Variants of a minibinder against a DUF192 domain-containing protein

The target is a DUF192 domain-containing protein from candidate division MSBL1.

Target sequence: MPMIVKNTGQILAEEIETADSFWSRFRGLMFKWSFEEGQALLFKFSKPRKFRIHTFFVFFSIDLVYLSKDFEVLEIKEKLSPWRLYKPSVEANYLLELPGGKVEKADLEEGDTLEFRKSESH

Starting sequence of the 64-residue binder: DLEAYAERIAREMKERGALEQFKEFGIDDSTLEAAFEDPDVPEEHREAMIEILRVMVEALRALL

Predicted starting complex, target first:
């Protein structure tokens, strides 16, 4: 199920993994050797909070997109390098991790809204 | 076994040329502890995460 930018129809991701447990969120993208165009990792939280992110043992840059419960873009960090920490300035219900540079390619901005594009099997 | 896994990962990082990233950033214990100062994380989970990362980092340092 792809995730898109609502007002432009731009596709952000087509292959989305979910991190909704303590250990899956800790692992994140650790020990992966690639993170390809069309892939994403979506962190889910039961209540809004400032999610600190680490890139220890992450071998590529990533874009971070912090989202409200309604999938509104609250904060963006582009091209976070390996071996770094990042502390957001906002509380969020979701964090979307994308390959580094995807935010720029999709022209995604704070205030944009994302949505899952449902299958149009009809 | 965590130590064996850490050694395998460290060797793969060396083979793929990823050790330069690690050398450049110089991760130490204070950085690891700061990364997990999240009050929503149970202390035993925080301790386990730090220990896992410490073992991994030590395996990398052994290949420098």

All structures and outcomes described here are model predictions, and none has been checked by experiment.

The first design applies L53I+L60P to helix 4 of the starting binder, the initial parent. Binder L53 lies against target F26, F56 and F57, and binder L60 against target F57. The pair is predicted to be harmful. The binder cannot be placed reliably on the target, so its new contacts are unknown. Proline may disrupt the helix, but its effect cannot be separated from that of isoleucine.

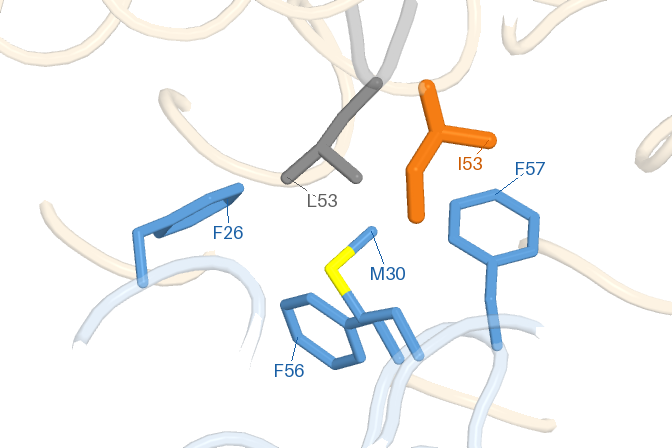
The L53I edit beside target F26, M30, F56 and F57, with the old side chain in gray, the new one in orange and target residues in blue. Each close-up shows one of several predicted models, with close polar atoms joined by dashes; the text follows the consensus of the predictions, so the two can differ.

L60V changes only the leucine that meets target F57 from binder position 60. Predicted binding is improved, and this design becomes the parent. Valine keeps the contact, while binder Q21 gains one with target W83. The shorter hydrophobic side chain may fit more easily beside the aromatic ring.

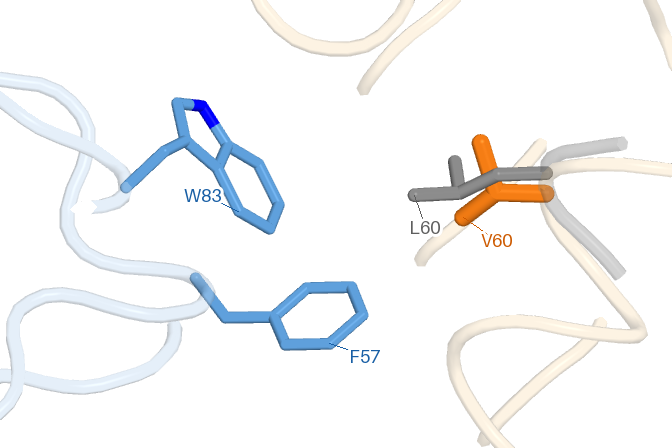
The L60V edit, shown with target F57 and W83.

Y5F+M49A alters binder Y5 in helix 1, which touches target F31, and binder M49 in helix 4, which touches target F22, W23 and F26. The combination is predicted to be helpful, and both edits are carried forward. Each new residue keeps the same partners. Binder E37 gains a salt bridge with target R52, while binder A35 loses target F56 and L85. Less bulk at position 49 or a less polar ring at position 5 could suit these aromatic surfaces, but neither edit is isolated.

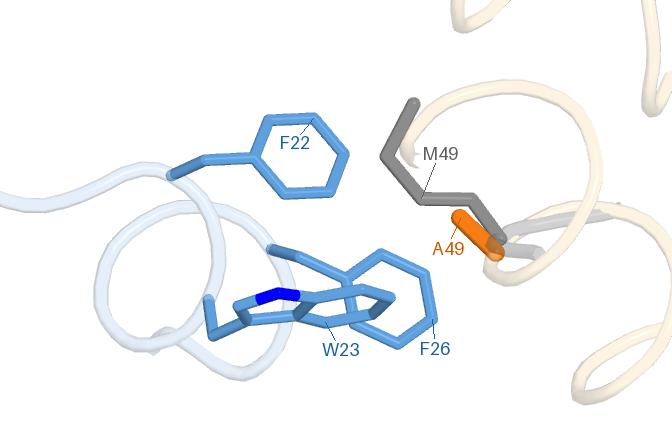
The M49A edit with target F22, W23 and F26.

L53Y puts tyrosine in place of the binder leucine that contacts target F26, F56 and F57. Predicted binding is greatly reduced. Tyrosine meets target F26, M30, H54 and F56 and hydrogen-bonds to that histidine, but loses target F57. Binder I9 also loses target F57, and binder A48 and A49 lose target W23. The large, polar-tipped ring probably disturbs more packing than its hydrogen bond can repay.

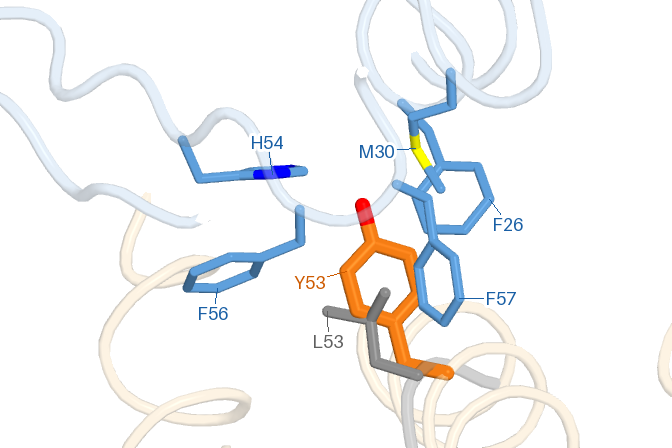
The L53Y edit with target F26, M30, H54, F56 and F57.

I52L changes a helix 4 residue that rests against target W23 and F26. The edit is predicted to be harmless, and the parent stays as it is. Leucine retains only target F26, which suggests that a similar hydrophobic side chain can serve here without reproducing every contact.

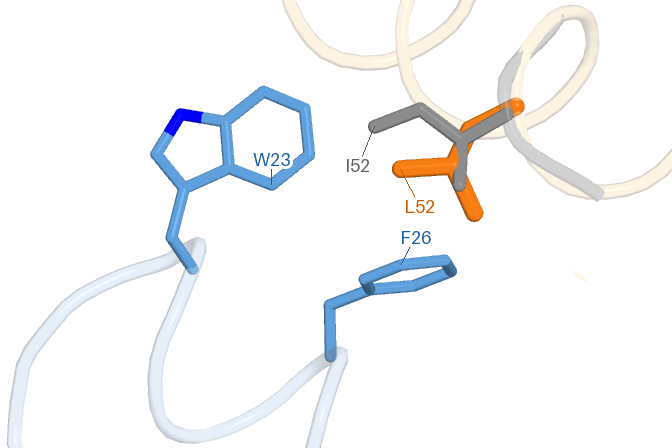
The I52L edit beside target W23 and F26.

L53A shortens the binder side chain that reaches target F26, F56 and F57. This edit is predicted to be harmful. Alanine makes no consistent target contact, and binder Q21 loses its hydrogen bond to target W83. Binder A35 and F36 pick up contacts, but these apparently do not make up for the hydrophobic packing of leucine.

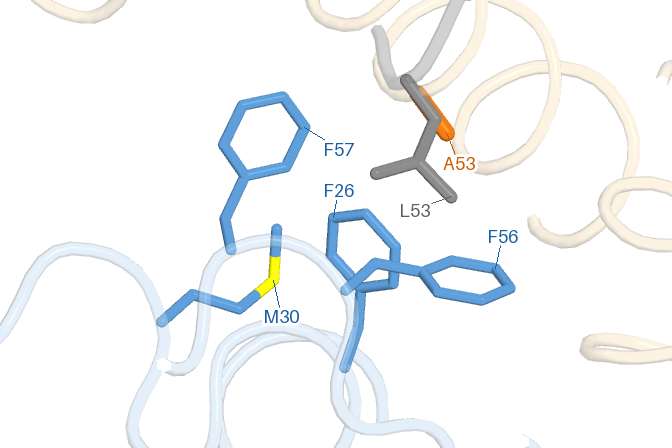
The L53A edit with target F26, M30, F56 and F57.

A49F places an aromatic ring where the parent's alanine touches target F22, W23 and F26. Predicted binding is reduced. Phenylalanine has the same partners, but binder H45 loses target W23 and binder I52 loses target F26, despite gains elsewhere. The extra bulk may hold neighboring parts of helix 4 away from the target helix.

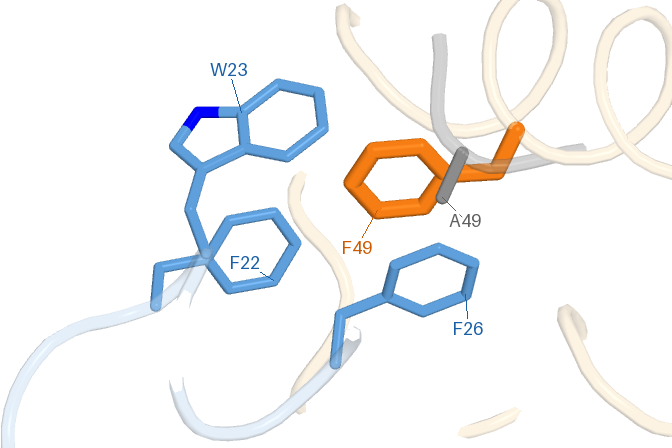
The A49F edit beside target F22, W23 and F26.

A34L falls in helix 3, where binder A34 makes a backbone hydrogen bond to target R52. Predicted binding is unchanged, and the edit is not kept. Leucine lies against target R52 and L85 in place of that bond, and binder F36 gains contact with target H54. The exchanged interactions may be of similar value.

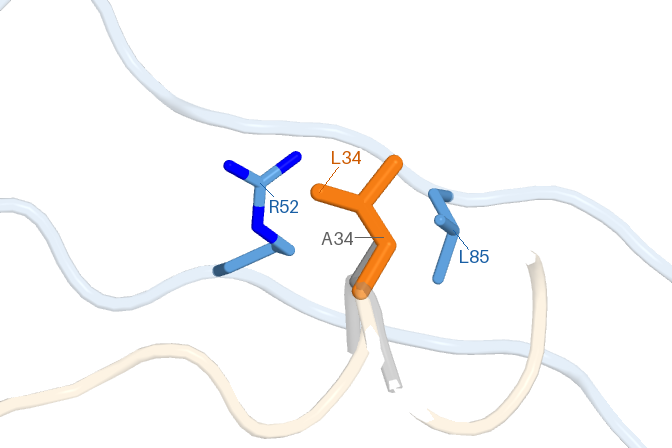
The A34L edit with target R52 and L85.

A34V+L53K replaces both the binder alanine bonded to target R52 and the leucine lying against target F26, F56 and F57. Together the edits are predicted to be very harmful. Valine only grazes target R52 and L85. Lysine keeps target F26 and hydrogen-bonds to target H54, but loses the other two rings. New polar contacts form at binder D38 and D40. A charge in a hydrophobic site is a likely cost, although valine may contribute.

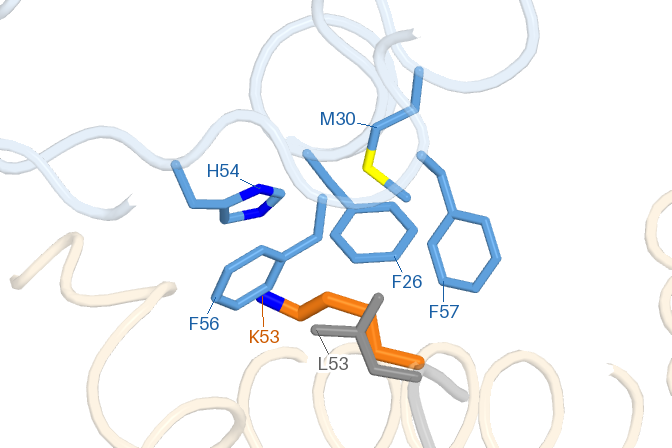
The L53K edit with target F26, M30, H54, F56 and F57.

Q21Y+A34E changes binder Q21 in helix 2, which touches target P82 and hydrogen-bonds to target W83, along with the alanine bonded to target R52. The result is reduced predicted binding. Tyrosine contacts target P82 and W83 without the hydrogen bond, while glutamate keeps the backbone bond and reaches target L85. Losing the glutamine's bond may matter, but the pair does not establish this.

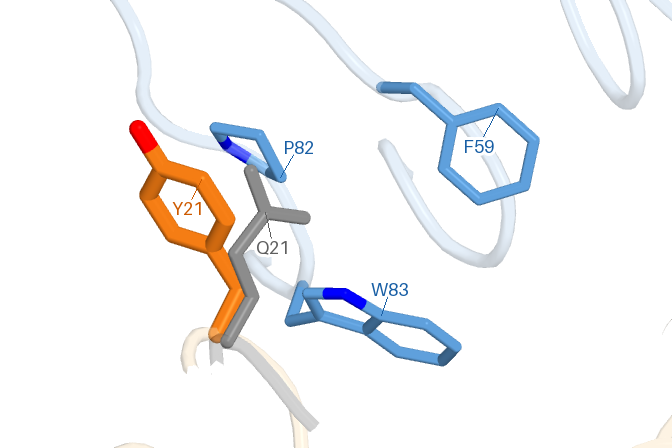
The Q21Y edit with target F59, P82 and W83.

L53F substitutes phenylalanine for the binder leucine set among target F26, F56 and F57. The substitution is predicted to be harmful. The ring keeps those partners and adds target M30 and H54, so lost contacts do not explain the result. Taken with the other variants at this position, it suggests that the site favors the size and shape of leucine as well as its nonpolar character.

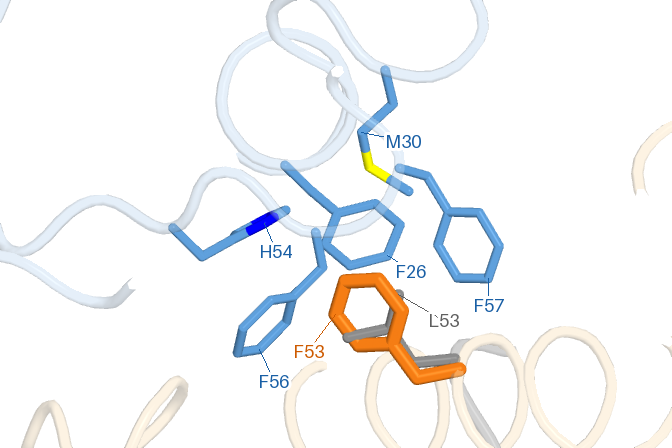
The L53F edit beside target F26, M30, H54, F56 and F57.

V41R+A49G alters a binder loop valine that touches target F22 and the helix 4 alanine that touches target F22, W23 and F26. Relative to the parent, predicted binding is reduced. Arginine only brushes target F22, glycine scarcely reaches target F26, and binder H45 and A48 both lose target W23. Either edit could loosen this patch, arginine by replacing a hydrophobic contact and glycine by removing a methyl group and destabilizing the helix.

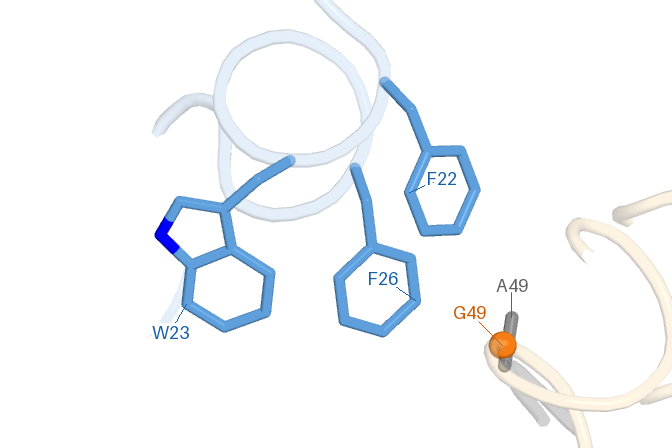
The A49G edit with target F22, W23 and F26.

V57A trims a helix 4 valine that contacts target F57. The change is predicted to be harmless and is not carried forward. Alanine makes only marginal contact with the ring, and binder Q21 gains packing against target W83. Several other binder residues surround target F57, which may make this valine dispensable.

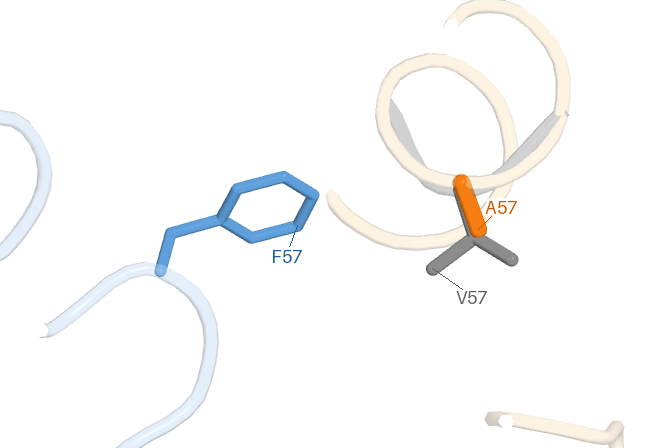
The V57A edit beside target F57.

I9Y+A49F enlarges binder I9 in helix 1, which meets target F31 and F57, and binder A49, which meets target F22, W23 and F26. This pair is predicted to be harmful. Tyrosine adds target W33 and F59, whereas phenylalanine loses target W23. In helix 3, binder L32 and F36 lose contacts and the salt bridge from binder E37 disappears. A49F is unfavorable alone and may account for the outcome, leaving the effect of I9Y uncertain.

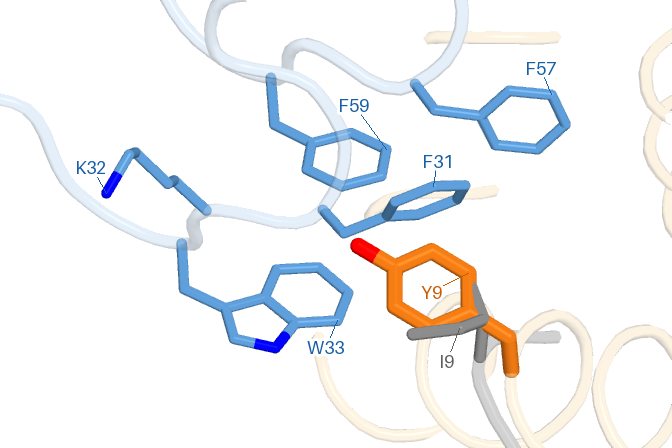
The I9Y edit with target F31, K32, W33, F57 and F59.

F25A removes a ring in binder helix 2 that lies against target W83 and R84. Predicted binding is greatly improved, and the design becomes the new parent. Alanine still touches target W83 but not R84, and binder Q21 gains packing against the same tryptophan. The phenylalanine may have crowded this target loop, with a methyl group allowing helix 2 a better fit.

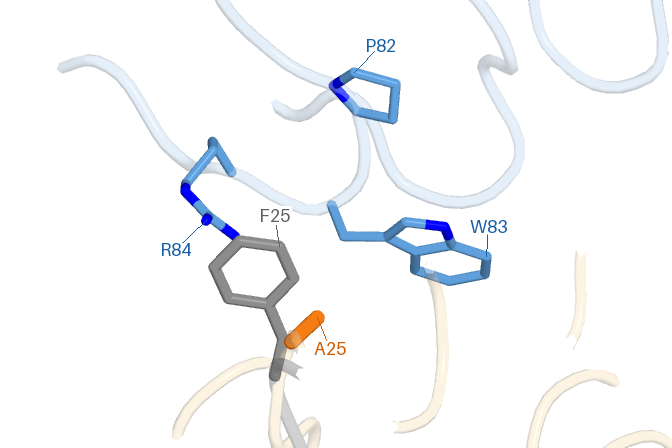
The F25A edit with target P82, W83 and R84.

I52Q introduces a polar amide where the binder's isoleucine contacts target W23 and F26. The edit is predicted to be very harmful. Glutamine hardly engages either ring. In helix 1, binder E12 loses its hydrogen bond to target W33 and binder M13 loses target W33 and F57, although binder R16 gains a bond to the backbone of target W33. Since leucine is tolerated in an earlier parent, position 52 appears to need hydrophobic character more than one exact shape.

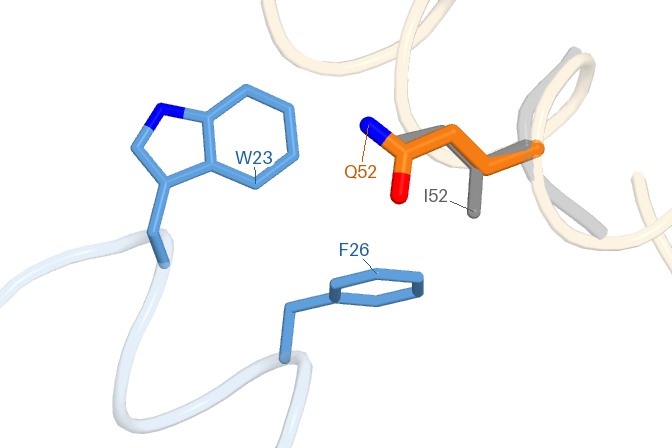
The I52Q edit beside target W23 and F26.

D38F+M56Q changes a binder loop aspartate in faint contact with target K50, F51 and R52, and a helix 4 methionine resting against target F31 and F57. With both edits, predicted binding is reduced. Phenylalanine settles against target F51 and glutamine keeps the methionine's partners, but binder I9 loses target F57 and binder L53 loses target F56. A polar group between aromatic rings is a plausible cause, though the loop edit cannot be excluded.

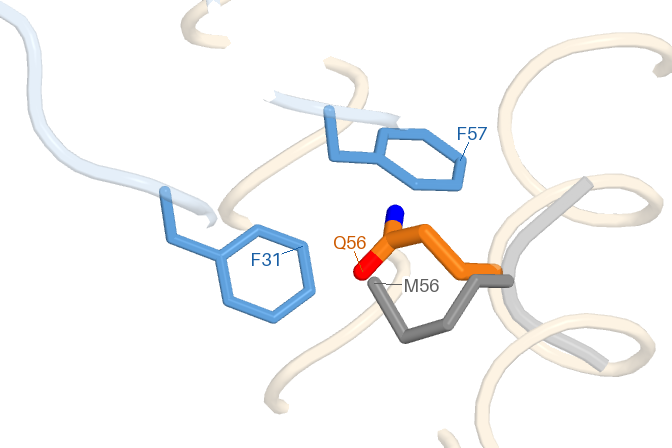
The M56Q edit with target F31 and F57.

The best design overall is Y5F+F25A+M49A+L60V. Its predicted binding is greatly improved over the start, and its interface is modelled with confidence.

Final binder sequence: DLEAFAERIAREMKERGALEQFKEAGIDDSTLEAAFEDPDVPEEHREAAIEILRVMVEAVRALL

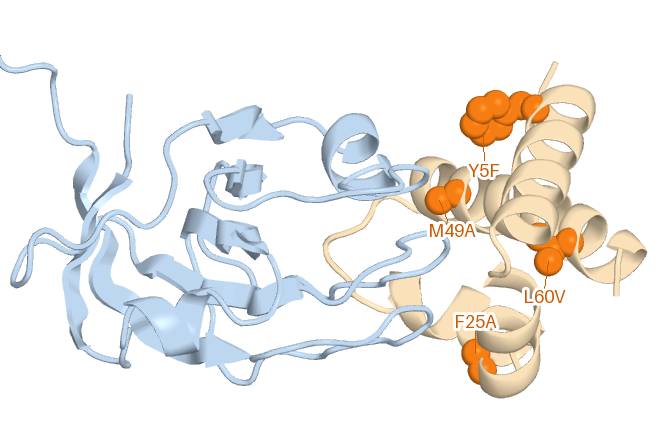
The whole final complex, with the target in pale blue, the binder in pale orange and side chains that differ from the start as orange spheres.

The predictions favor a binder that covers this target's aromatic residues with hydrophobic side chains of closely matched size. On helix 4, position 53 does best as leucine against target F26, F56 and F57, and position 52 as isoleucine or leucine beside target F26. Binder F5, I9 and M56 cover target F31, and binder M13 reaches target W33, F57, F59 and W83, although their separate contributions are not isolated. Hydrogen bonds from binder E12 to target W33 and from binder Q21 to target W83, and a salt bridge from binder E37 to target R52, accompany this packing.

Elsewhere the predictions favor compact side chains on the binder: most clearly alanine at 25 against target W83, then valine at 60 against target F57, and probably alanine at 49 against the target helix. Positions 34 and 57 tolerate leucine and alanine, respectively. The choices to avoid are phenylalanine at 25 or 49, glutamine at 52, and alanine, phenylalanine or tyrosine at 53, even where a larger residue adds contacts. Lysine at 53, glutamine at 56, and glycine or proline within helix 4 also look unfavorable, though that evidence comes only from paired edits.